Editing a nanobody against a bacterial DUF4377 protein

The target is a bacterial DUF4377 domain-containing protein, possibly just one domain of it: MKSSLLLGALLLAGCAQGPANQVMEVNDQLAHCVGVAPMKCMQVREESSEPWQLFYQQIEGFAFEPGYRYRLEVAVSEVKNPPADGSSLHYQLVRVIEKQPVR

The starting design is a 117-residue nanobody: DVQLVESGGGVVQPGGSLRLSCVASGYSISDLSMGWYRQAPGKEREKVAHIFEGGIITYADSAKGRFTISRDESKNTVYLQMNSLRPEDTAAYYCRAIDPYTRREYWGQGTLVTVSS

The predicted pose of the binder on its target:
């Protein structure tokens, strides 16, 4: 009766899965990029056949380590009151599907 | 605010050709990652062709050799030239744009392509 049922219902009702989840690949090295100022960006892609794209956001809960290629499941949600020149999307790590070393 | 309007769908016989257009407004297409997706009845939406902001183009295996994605920046339009059409190409075709800086996605309402004899 107690925590397990309520916890299960709260998790479903709490919409921990409410924002759209997606899979993205993350390359083994950051790349130089220019947002508001010079910065380093992760390189991401949706499929292995696609070119790497600069990713100007951060993924909450993900600790990037150079030298590893990743496949991640992330939750994507909209940011309330985003900065005028900032991203309107927030990314949160759901899980690391793959983490493979690259020489 | 980006708006995408597709056109050029219709009914065509097998072996025929169609050219789809996606007119963008509110943003220059030279700054967007854009592509074409399709969804046949009872199937999941799938990528057909994509042109990234750096000009690199990718095609699904089912489209290679028959379909060509291109863009005309002066008209702020992305095209999909579809040749040698087959009944299995029957689907609603959607234009997709992604702002590479913010990652926001934009979709058109779609244009229907029917290939039947």
């Amino acid at each position: 009766m107690k925590s397990s049922l309520l916890l299960g219902a709260l998790l479903l009702a709490g919409c921990a899965q409410g924002p759209a989840n997606q899979v993205m690949e993350v390359n083994d090295q950051l790349a130089h990029c220019v947002g508001v100022a010079p910065m380093k960006c992760m390189q991401v892609r949706e499929e292995s056949s696609e070119p790497w794209q600069l990713f100007y956001q951060q993924i909450e809960g993900f600790a990037f380590e150079p030298g590893y290629r990743y496949r991640l499941e992330v939750a994507v949600s909209e940011v309330k009151n985003p900065p005028a020149d900032g991203s309107s999307l927030h990314y949160q790590l759901v899980r690391v599907i793959e983490k493979q070393p690259v020489r | 605010d980006v708006q995408l309007v597709e056109s050029g769908g219709g009914v065509v016989q097998p072996g025929g050709s169609l050219r789809l257009s996606c007119v963008a407004s509110g943003y220059s297409i030279s700054d967007l990652s854009m592509g074409w997706y399709r969804q046949a009845p009872g199937k999941e939406r799938e990528k057909v062709a994509h042109i990234f902001e750096g000009g690199i183009i990718t095609y699904a295996d089912s489209a290679k050799g028959r379909f060509t994605i291109s863009r005309d920046e002066s008209k702020n339009t992305v095209y999909l030239q579809m040749n040698s059409l087959r009944p299995e190409d029957t689907a609603a075709y959607y234009c997709r744009a992604i702002d590479p800086y913010t990652r926001r996605e934009y979709w058109g309402q779609g244009t229907l392509v029917t290939v039947s004899s």

Every structure here is computed, and every effect comes from a model's rating of the predicted interface, not from measurement. Numbering runs sequentially along each chain, without an antibody scheme. All edits are to the binder.

The nanobody sits mostly against target loops. Its CDR2 rests on the stretch from target E50 to Q53, and its framework residue K47 pairs with target E50. CDR3 reaches target F55, Y56, Q57, S87 and Y91, and forms salt bridges with target E46 and E78. This design begins as the current lead, against which each round is compared.

Problem 1. In CDR3, R96 forms a salt bridge with target E46, and P100 grazes target L54 and Y56. What follows from R96→N with P100→L?

Solution. The pair is predicted to diminish binding sharply, and no reliable pose emerges. Asparagine lacks arginine's charge and reach, while leucine frees a backbone that proline restrains. Either could matter.

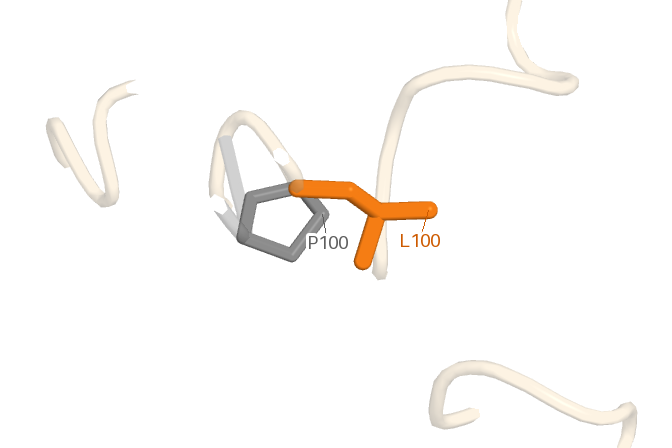
P100→L laid onto the earlier pose, with the old side chain gray and the new one orange; target residues, blue in close-ups, are too distant to appear. In every panel, a dashed line is a polar contact in that particular model; the text follows the consensus of the predictions, so the two can differ.

Problem 2. F52 in CDR2 lies against target E50, P51 and Q53. T102 in CDR3 rests on target S87 and makes a backbone hydrogen bond to it. How do F52→L and T102→I fare?

Solution. This variant is expected to be a much weaker binder, with no dependable placement. It gives up both an aromatic face and a hydroxyl, and their effects cannot be separated.

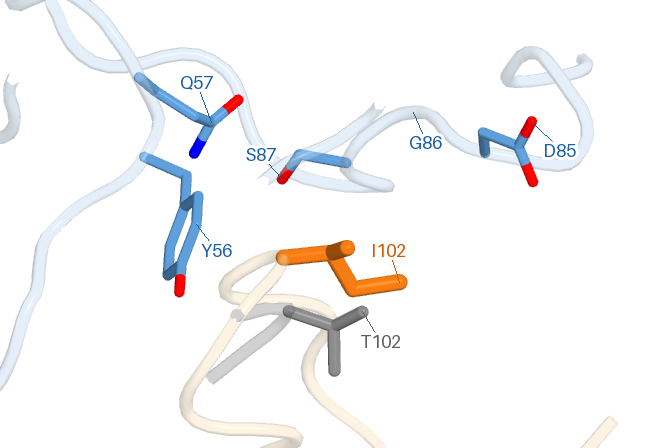
T102→I with target Y56, Q57 and S87.

Problem 3. E105 in CDR3 sits near target E46, another acid. What does E105→Q do?

Solution. It is expected to enhance affinity, and the variant becomes the current lead. Q105 only brushes target Q22, and binder T102 loses its contacts with target S87. The likely benefit is relief of repulsion, since glutamine keeps glutamate's shape without its charge.

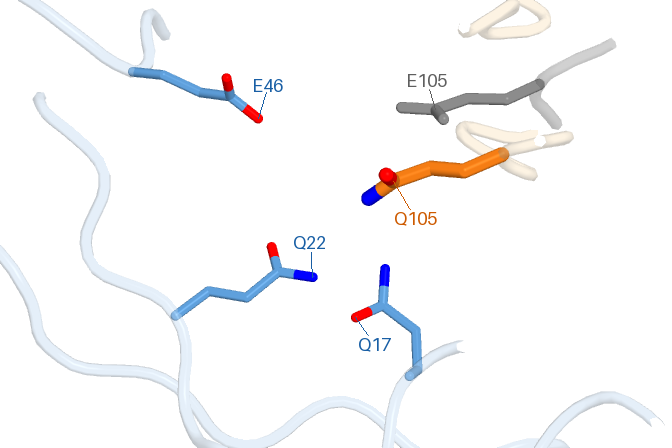
E105→Q with target Q17, Q22 and E46.

Problem 4. In CDR2, I56 rests on target P51, and T58 skims target S49, E50 and P51. Q105 lightly touches target Q22. What about I56→F, T58→H and Q105→T?

Solution. A steep drop in affinity is expected, and the model cannot place the binder confidently. The added rings may crowd the target loop, though no edit is isolated.

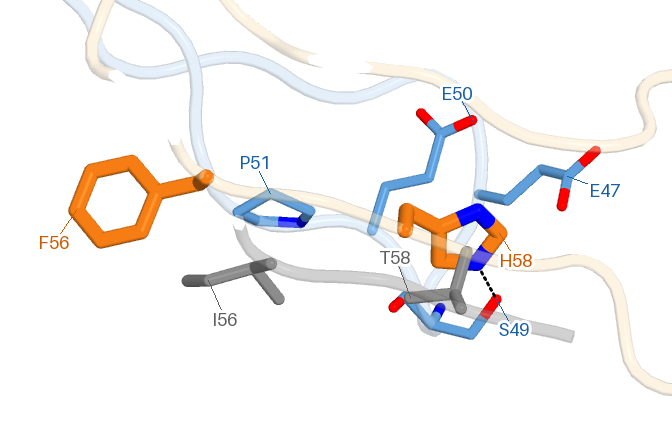
T58→H and I56→F with target E47, S49, E50 and P51.

Problem 5. T58 skims target S49 to P51, while T102 now just grazes target Q57 and L89. What comes of T58→S with T102→F?

Solution. Binding is predicted to diminish greatly, leaving no trustworthy pose. Serine removes only a methyl group, so a bulky ring at 102 beside a polar target loop is the likelier, though unproven, cause.

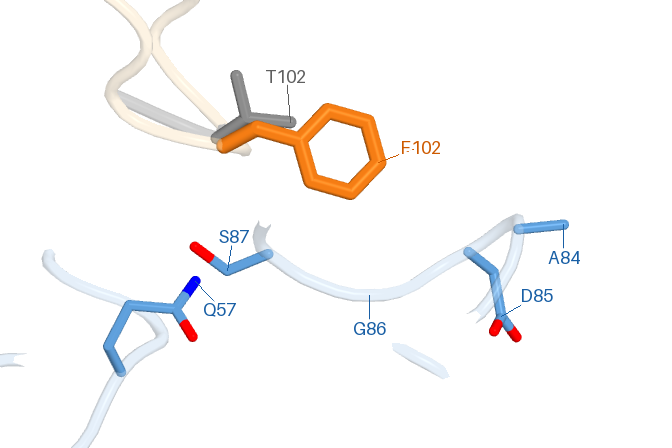
T102→F with target Q57, D85, G86 and S87.

Problem 6. F52 covers target E50, P51 and Q53. Y101 in CDR3 lies against target G35 and Y56, with a backbone hydrogen bond to Q57. How do F52→S and Y101→N compare?

Solution. The model expects a far weaker binder and settles on no pose. Small polar side chains probably cannot replace the broad surfaces of these rings.

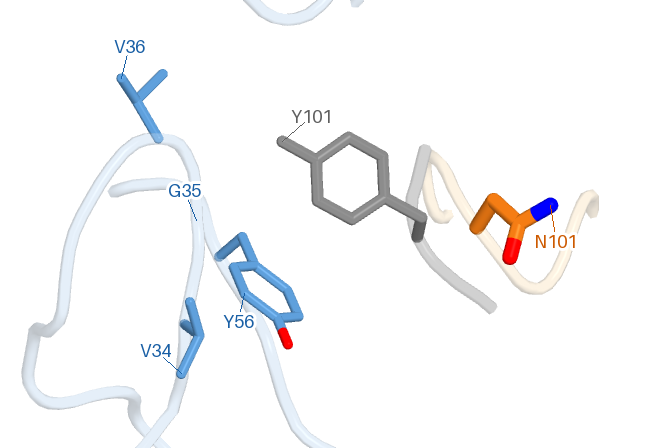
Y101→N with target V34, G35, V36 and Y56.

Problem 7. T58 has only glancing contact with target S49 to P51, as does T102 with target Q57 and L89. What do T58→V and T102→D bring?

Solution. They are predicted to boost binding greatly, and both enter the current lead. In a shifted pose, D102 rests on target S87, hydrogen-bonds to S88 and makes a backbone hydrogen bond to Y91. Binder R103 trades packing on target Y91 for V44, while V58 touches what threonine did. Aspartate, a short hydrogen-bond acceptor, plausibly suits these serines, but valine may share the credit.

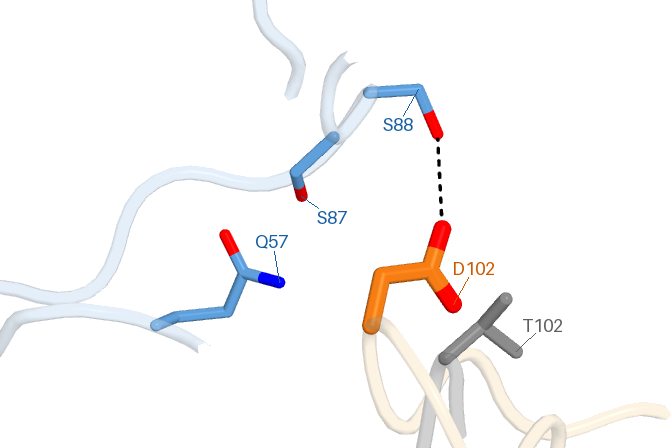
T102→D with target Q57, S87 and S88.

Problem 8. I56 rests on target P51, R103 in CDR3 lies on target V44 and F55, and Q105 brushes target Q22 and E46. What results from I56→P, R103→A and Q105→R?

Solution. The set is expected to reduce affinity. The pose moves, P56 still meets target P51, R105 pairs with target E46, and binder E53 gains a backbone hydrogen bond to target Q53. A103 keeps target F55 but loses V44, and that lost packing may outweigh the new bonds.

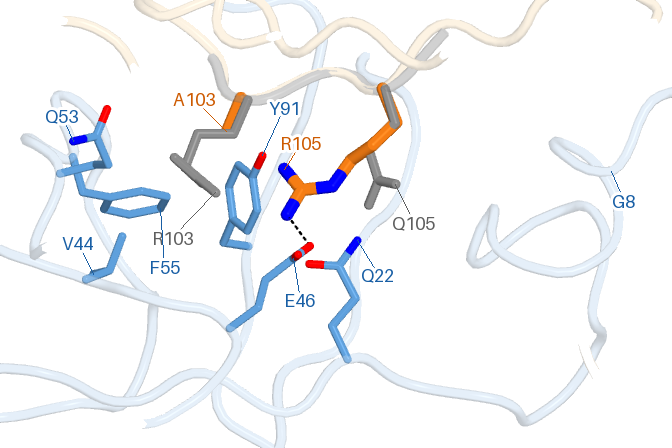
R103→A and Q105→R with target Q22, V44, E46 and F55.

Problem 9. I56 contacts target P51, Y101 contacts target Y56 and Q57, and D102 contacts target S87, S88 and Y91. What happens with I56→W, Y101→D and D102→Y?

Solution. A much weaker binder is expected, without a credible pose. Putting charge where a ring packed, and a ring where an acid bonded, may mismatch both sites. Tryptophan's bulk could also contribute.

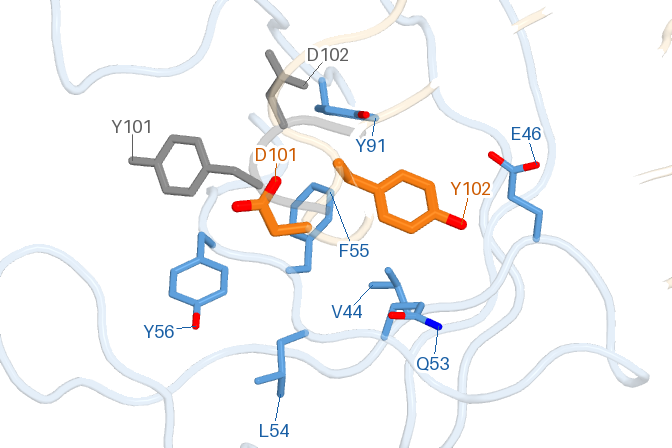
D102→Y and Y101→D with target L54, F55, Y56 and Y91.

Problem 10. F52 spans target E50, P51 and Q53. What is the effect of F52→I alone?

Solution. This single edit is predicted to diminish binding severely. I52 keeps target P51 and Q53 but loses E50, which binder H50 now touches. As the pose shifts, binder K47 switches a salt bridge from target E47 to E46. Isoleucine is hydrophobic too, so the site seems to need the broad, flat ring.

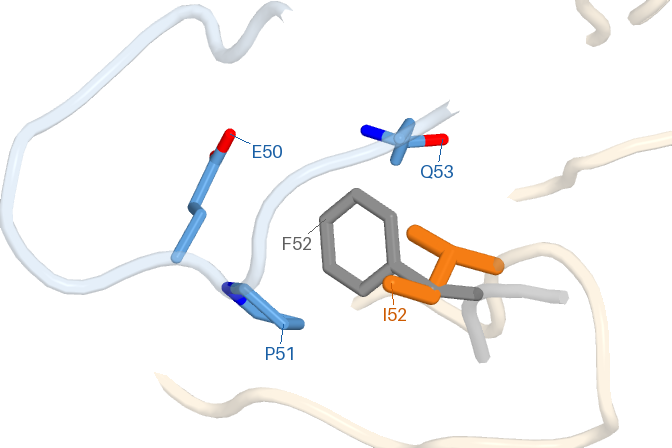
F52→I with target E50, P51 and Q53.

Problem 11. R96 pairs with target E46. How does R96→H fare by itself?

Solution. Affinity is expected to fall. H96 has no lasting target contact, the pose moves, and binder K47 again leaves target E47 for E46. Histidine is probably too short and too rarely charged to stand in for arginine.

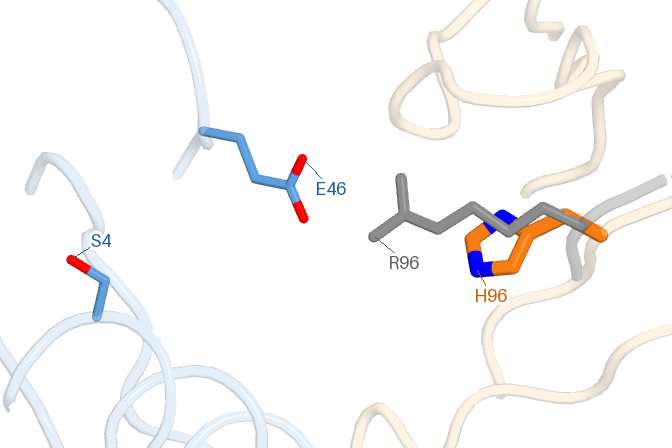
R96→H with target S4 and E46.

Problem 12. F52 sits on target E50, P51 and Q53, R96 pairs with target E46, and D102 bonds to target S88 and Y91. What follows from F52→Q, R96→V and D102→L?

Solution. The predicted loss of binding is large, and no firm pose remains. Removing a ring, a positive charge and a hydrogen-bonding side chain likely weakens several anchors at once.

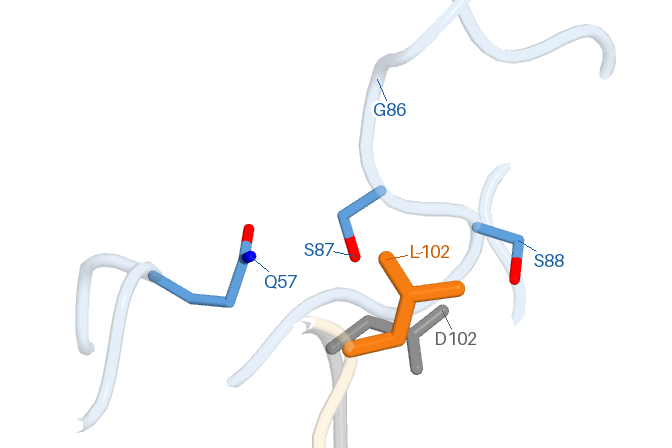
D102→L laid onto the earlier pose, with target Q57, G86, S87 and S88.

Problem 13. D31 in CDR1 makes no steady target contact, I56 rests on target P51, and P100 grazes target L54 and Y56. What do D31→Y, I56→P and P100→R do?

Solution. This variant is expected to be a stronger binder and becomes the current lead. The edited positions keep their earlier contacts, and Y31 still has none. Binder E53, however, now packs against target Q53 and makes a backbone hydrogen bond to it. That bond also accompanied P56 in round 8, so proline may shape CDR2 helpfully. The contacts do not explain any role for Y31 or R100.

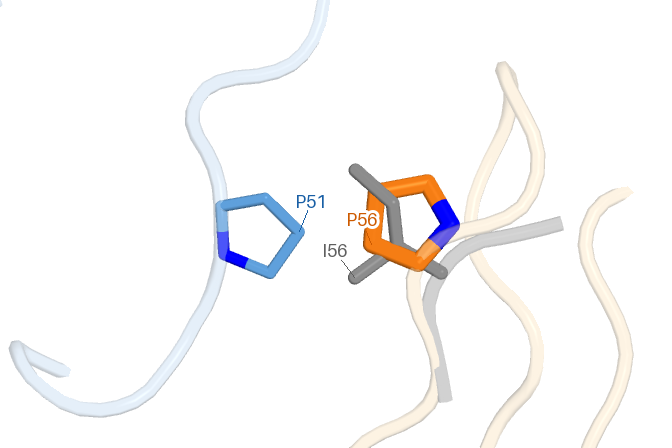
I56→P with target P51.

Problem 14. F52 covers target E50, P51 and Q53, P56 meets target P51, and R96 pairs with target E46. What about F52→I, P56→D and R96→L?

Solution. Together they are expected to reduce affinity greatly. In an altered pose, I52 misses target E50, D56 scarcely reaches target P51, and L96 has no steady partner. Binder E53 exchanges target Q53 for a hydrogen bond to target Y56, and binder K47 loses target E47. New packing of binder V58 on target P51 apparently cannot compensate.

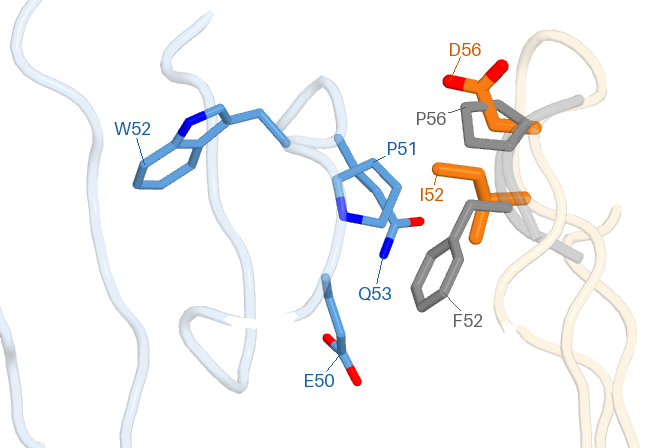
F52→I and P56→D with target E50, P51, W52 and Q53.

Problem 15. R103 lies along target V44 and F55. What does R103→G do alone?

Solution. The edit is predicted to diminish binding. The pose shifts, G103 only grazes target L89 and Y91, and binder E53 stops packing on target Q53. As round 8 hinted, arginine's long side chain probably supplies useful packing, though glycine may also loosen the loop.

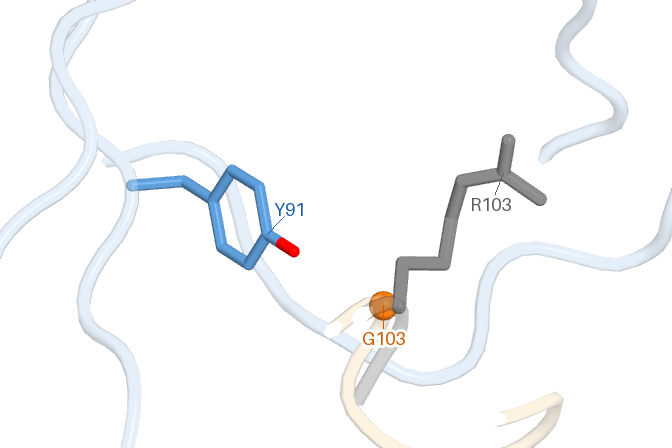
R103→G near target Y91, with the old binder laid onto the new pose.

Problem 16. F52 lies on target E50, P51 and Q53, V58 skims target S49 to P51, and R96 pairs with target E46. How do F52→G, V58→L and R96→H fare?

Solution. The model predicts a far weaker binder that it cannot dock with confidence. Rounds 10 and 11 point to the lost ring and salt bridge, leaving leucine's effect unknown.

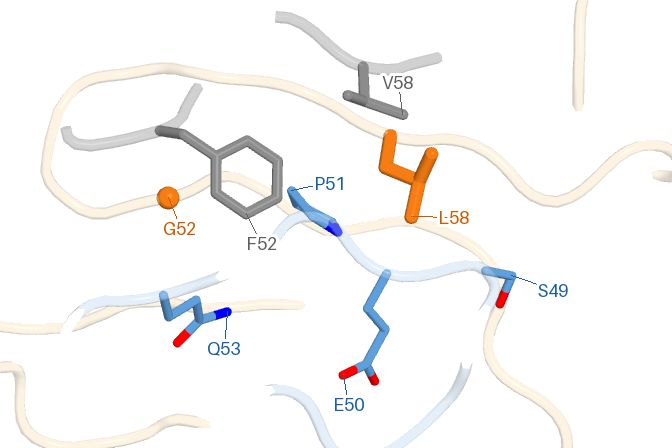
V58→L and F52→G with target S49, E50, P51 and Q53.

Problem 17. F52 contacts target E50, P51 and Q53, Y101 contacts target Y56 and Q57, and D102 bonds to target S88 and Y91. What comes of F52→A, Y101→L and D102→E?

Solution. Affinity is expected to fall steeply, with no reliable pose. Losing F52 may suffice, so this says little about leucine at 101 or a longer acid at 102.

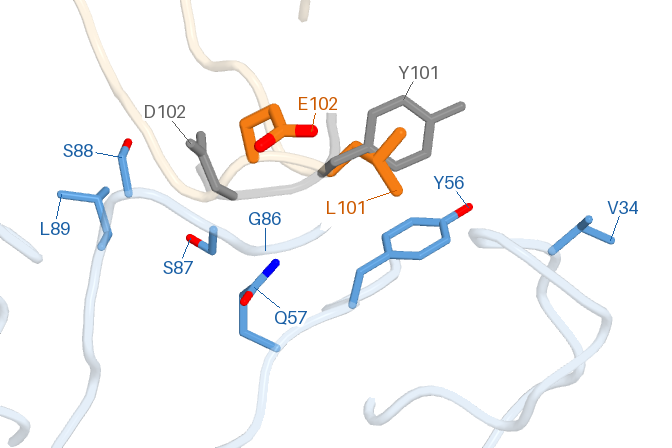
D102→E and Y101→L laid onto the earlier pose, with target Y56, Q57, S87 and S88.

Problem 18. F52 rests on target E50, P51 and Q53. R104 in CDR3 pairs with target E78, hydrogen-bonds to S88 and lies against L89. What results from F52→L with R104→N?

Solution. The pair is predicted to diminish binding heavily, and the placement is uncertain. Short, neutral asparagine cannot form arginine's salt bridge, but the accompanying loss of F52 obscures the cost.

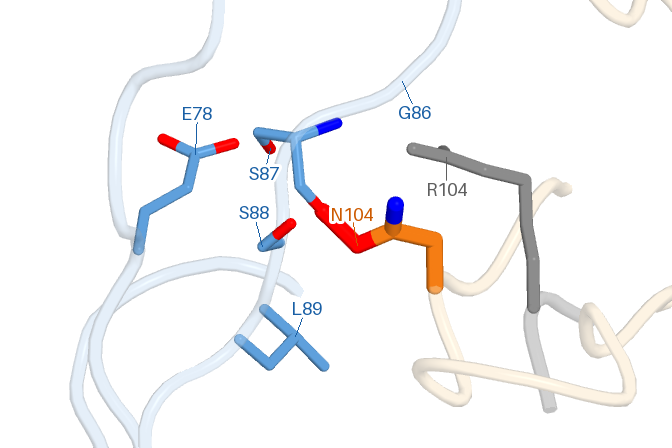
R104→N with target E78, S87, S88 and L89.

The best design overall comes from round 13 and carries D31→Y, I56→P, T58→V, P100→R, T102→D and E105→Q. It has a confidently modelled interface and is expected to be a much stronger binder than the start.

Its sequence is: DVQLVESGGGVVQPGGSLRLSCVASGYSISYLSMGWYRQAPGKEREKVAHIFEGGPIVYADSAKGRFTISRDESKNTVYLQMNSLRPEDTAAYYCRAIDRYDRRQYWGQGTLVTVSS

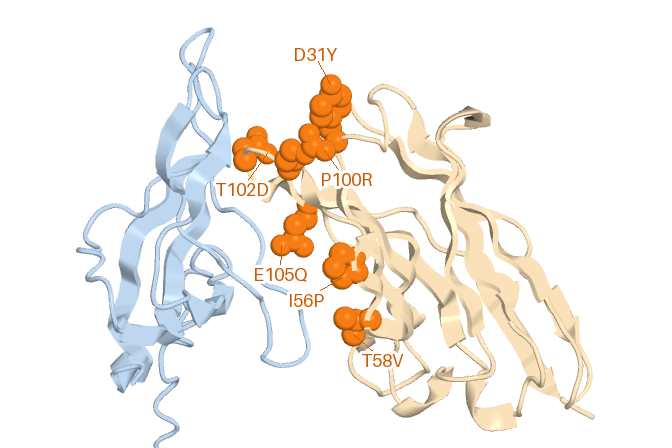
The final complex, with the target pale blue, the binder pale orange and side chains that differ from the start as orange spheres.

For this target, the predictions favor a flat aromatic ring at binder position 52 over target E50, P51 and Q53, arginine at 96 facing target E46, and a long side chain at 103 across target V44 and F55. They also favor neutral glutamine over glutamate at 105. Single edits support each of these choices.

With less certainty, they favor a short acid at binder position 102 by target S88, and compact side chains near target P51, with proline at 56 and valine at 58. Binder Y101 on target Y56, R104 beside target E78, and K47 between target E47 and E50 also carry the modelled interface, though none is tested alone.

The changes to avoid are replacing F52, shortening R96 or R103, and putting negative charge beside target E46. Bulky side chains at binder positions 56, 58 and 102 also look unfavorable, although they appear only alongside other edits.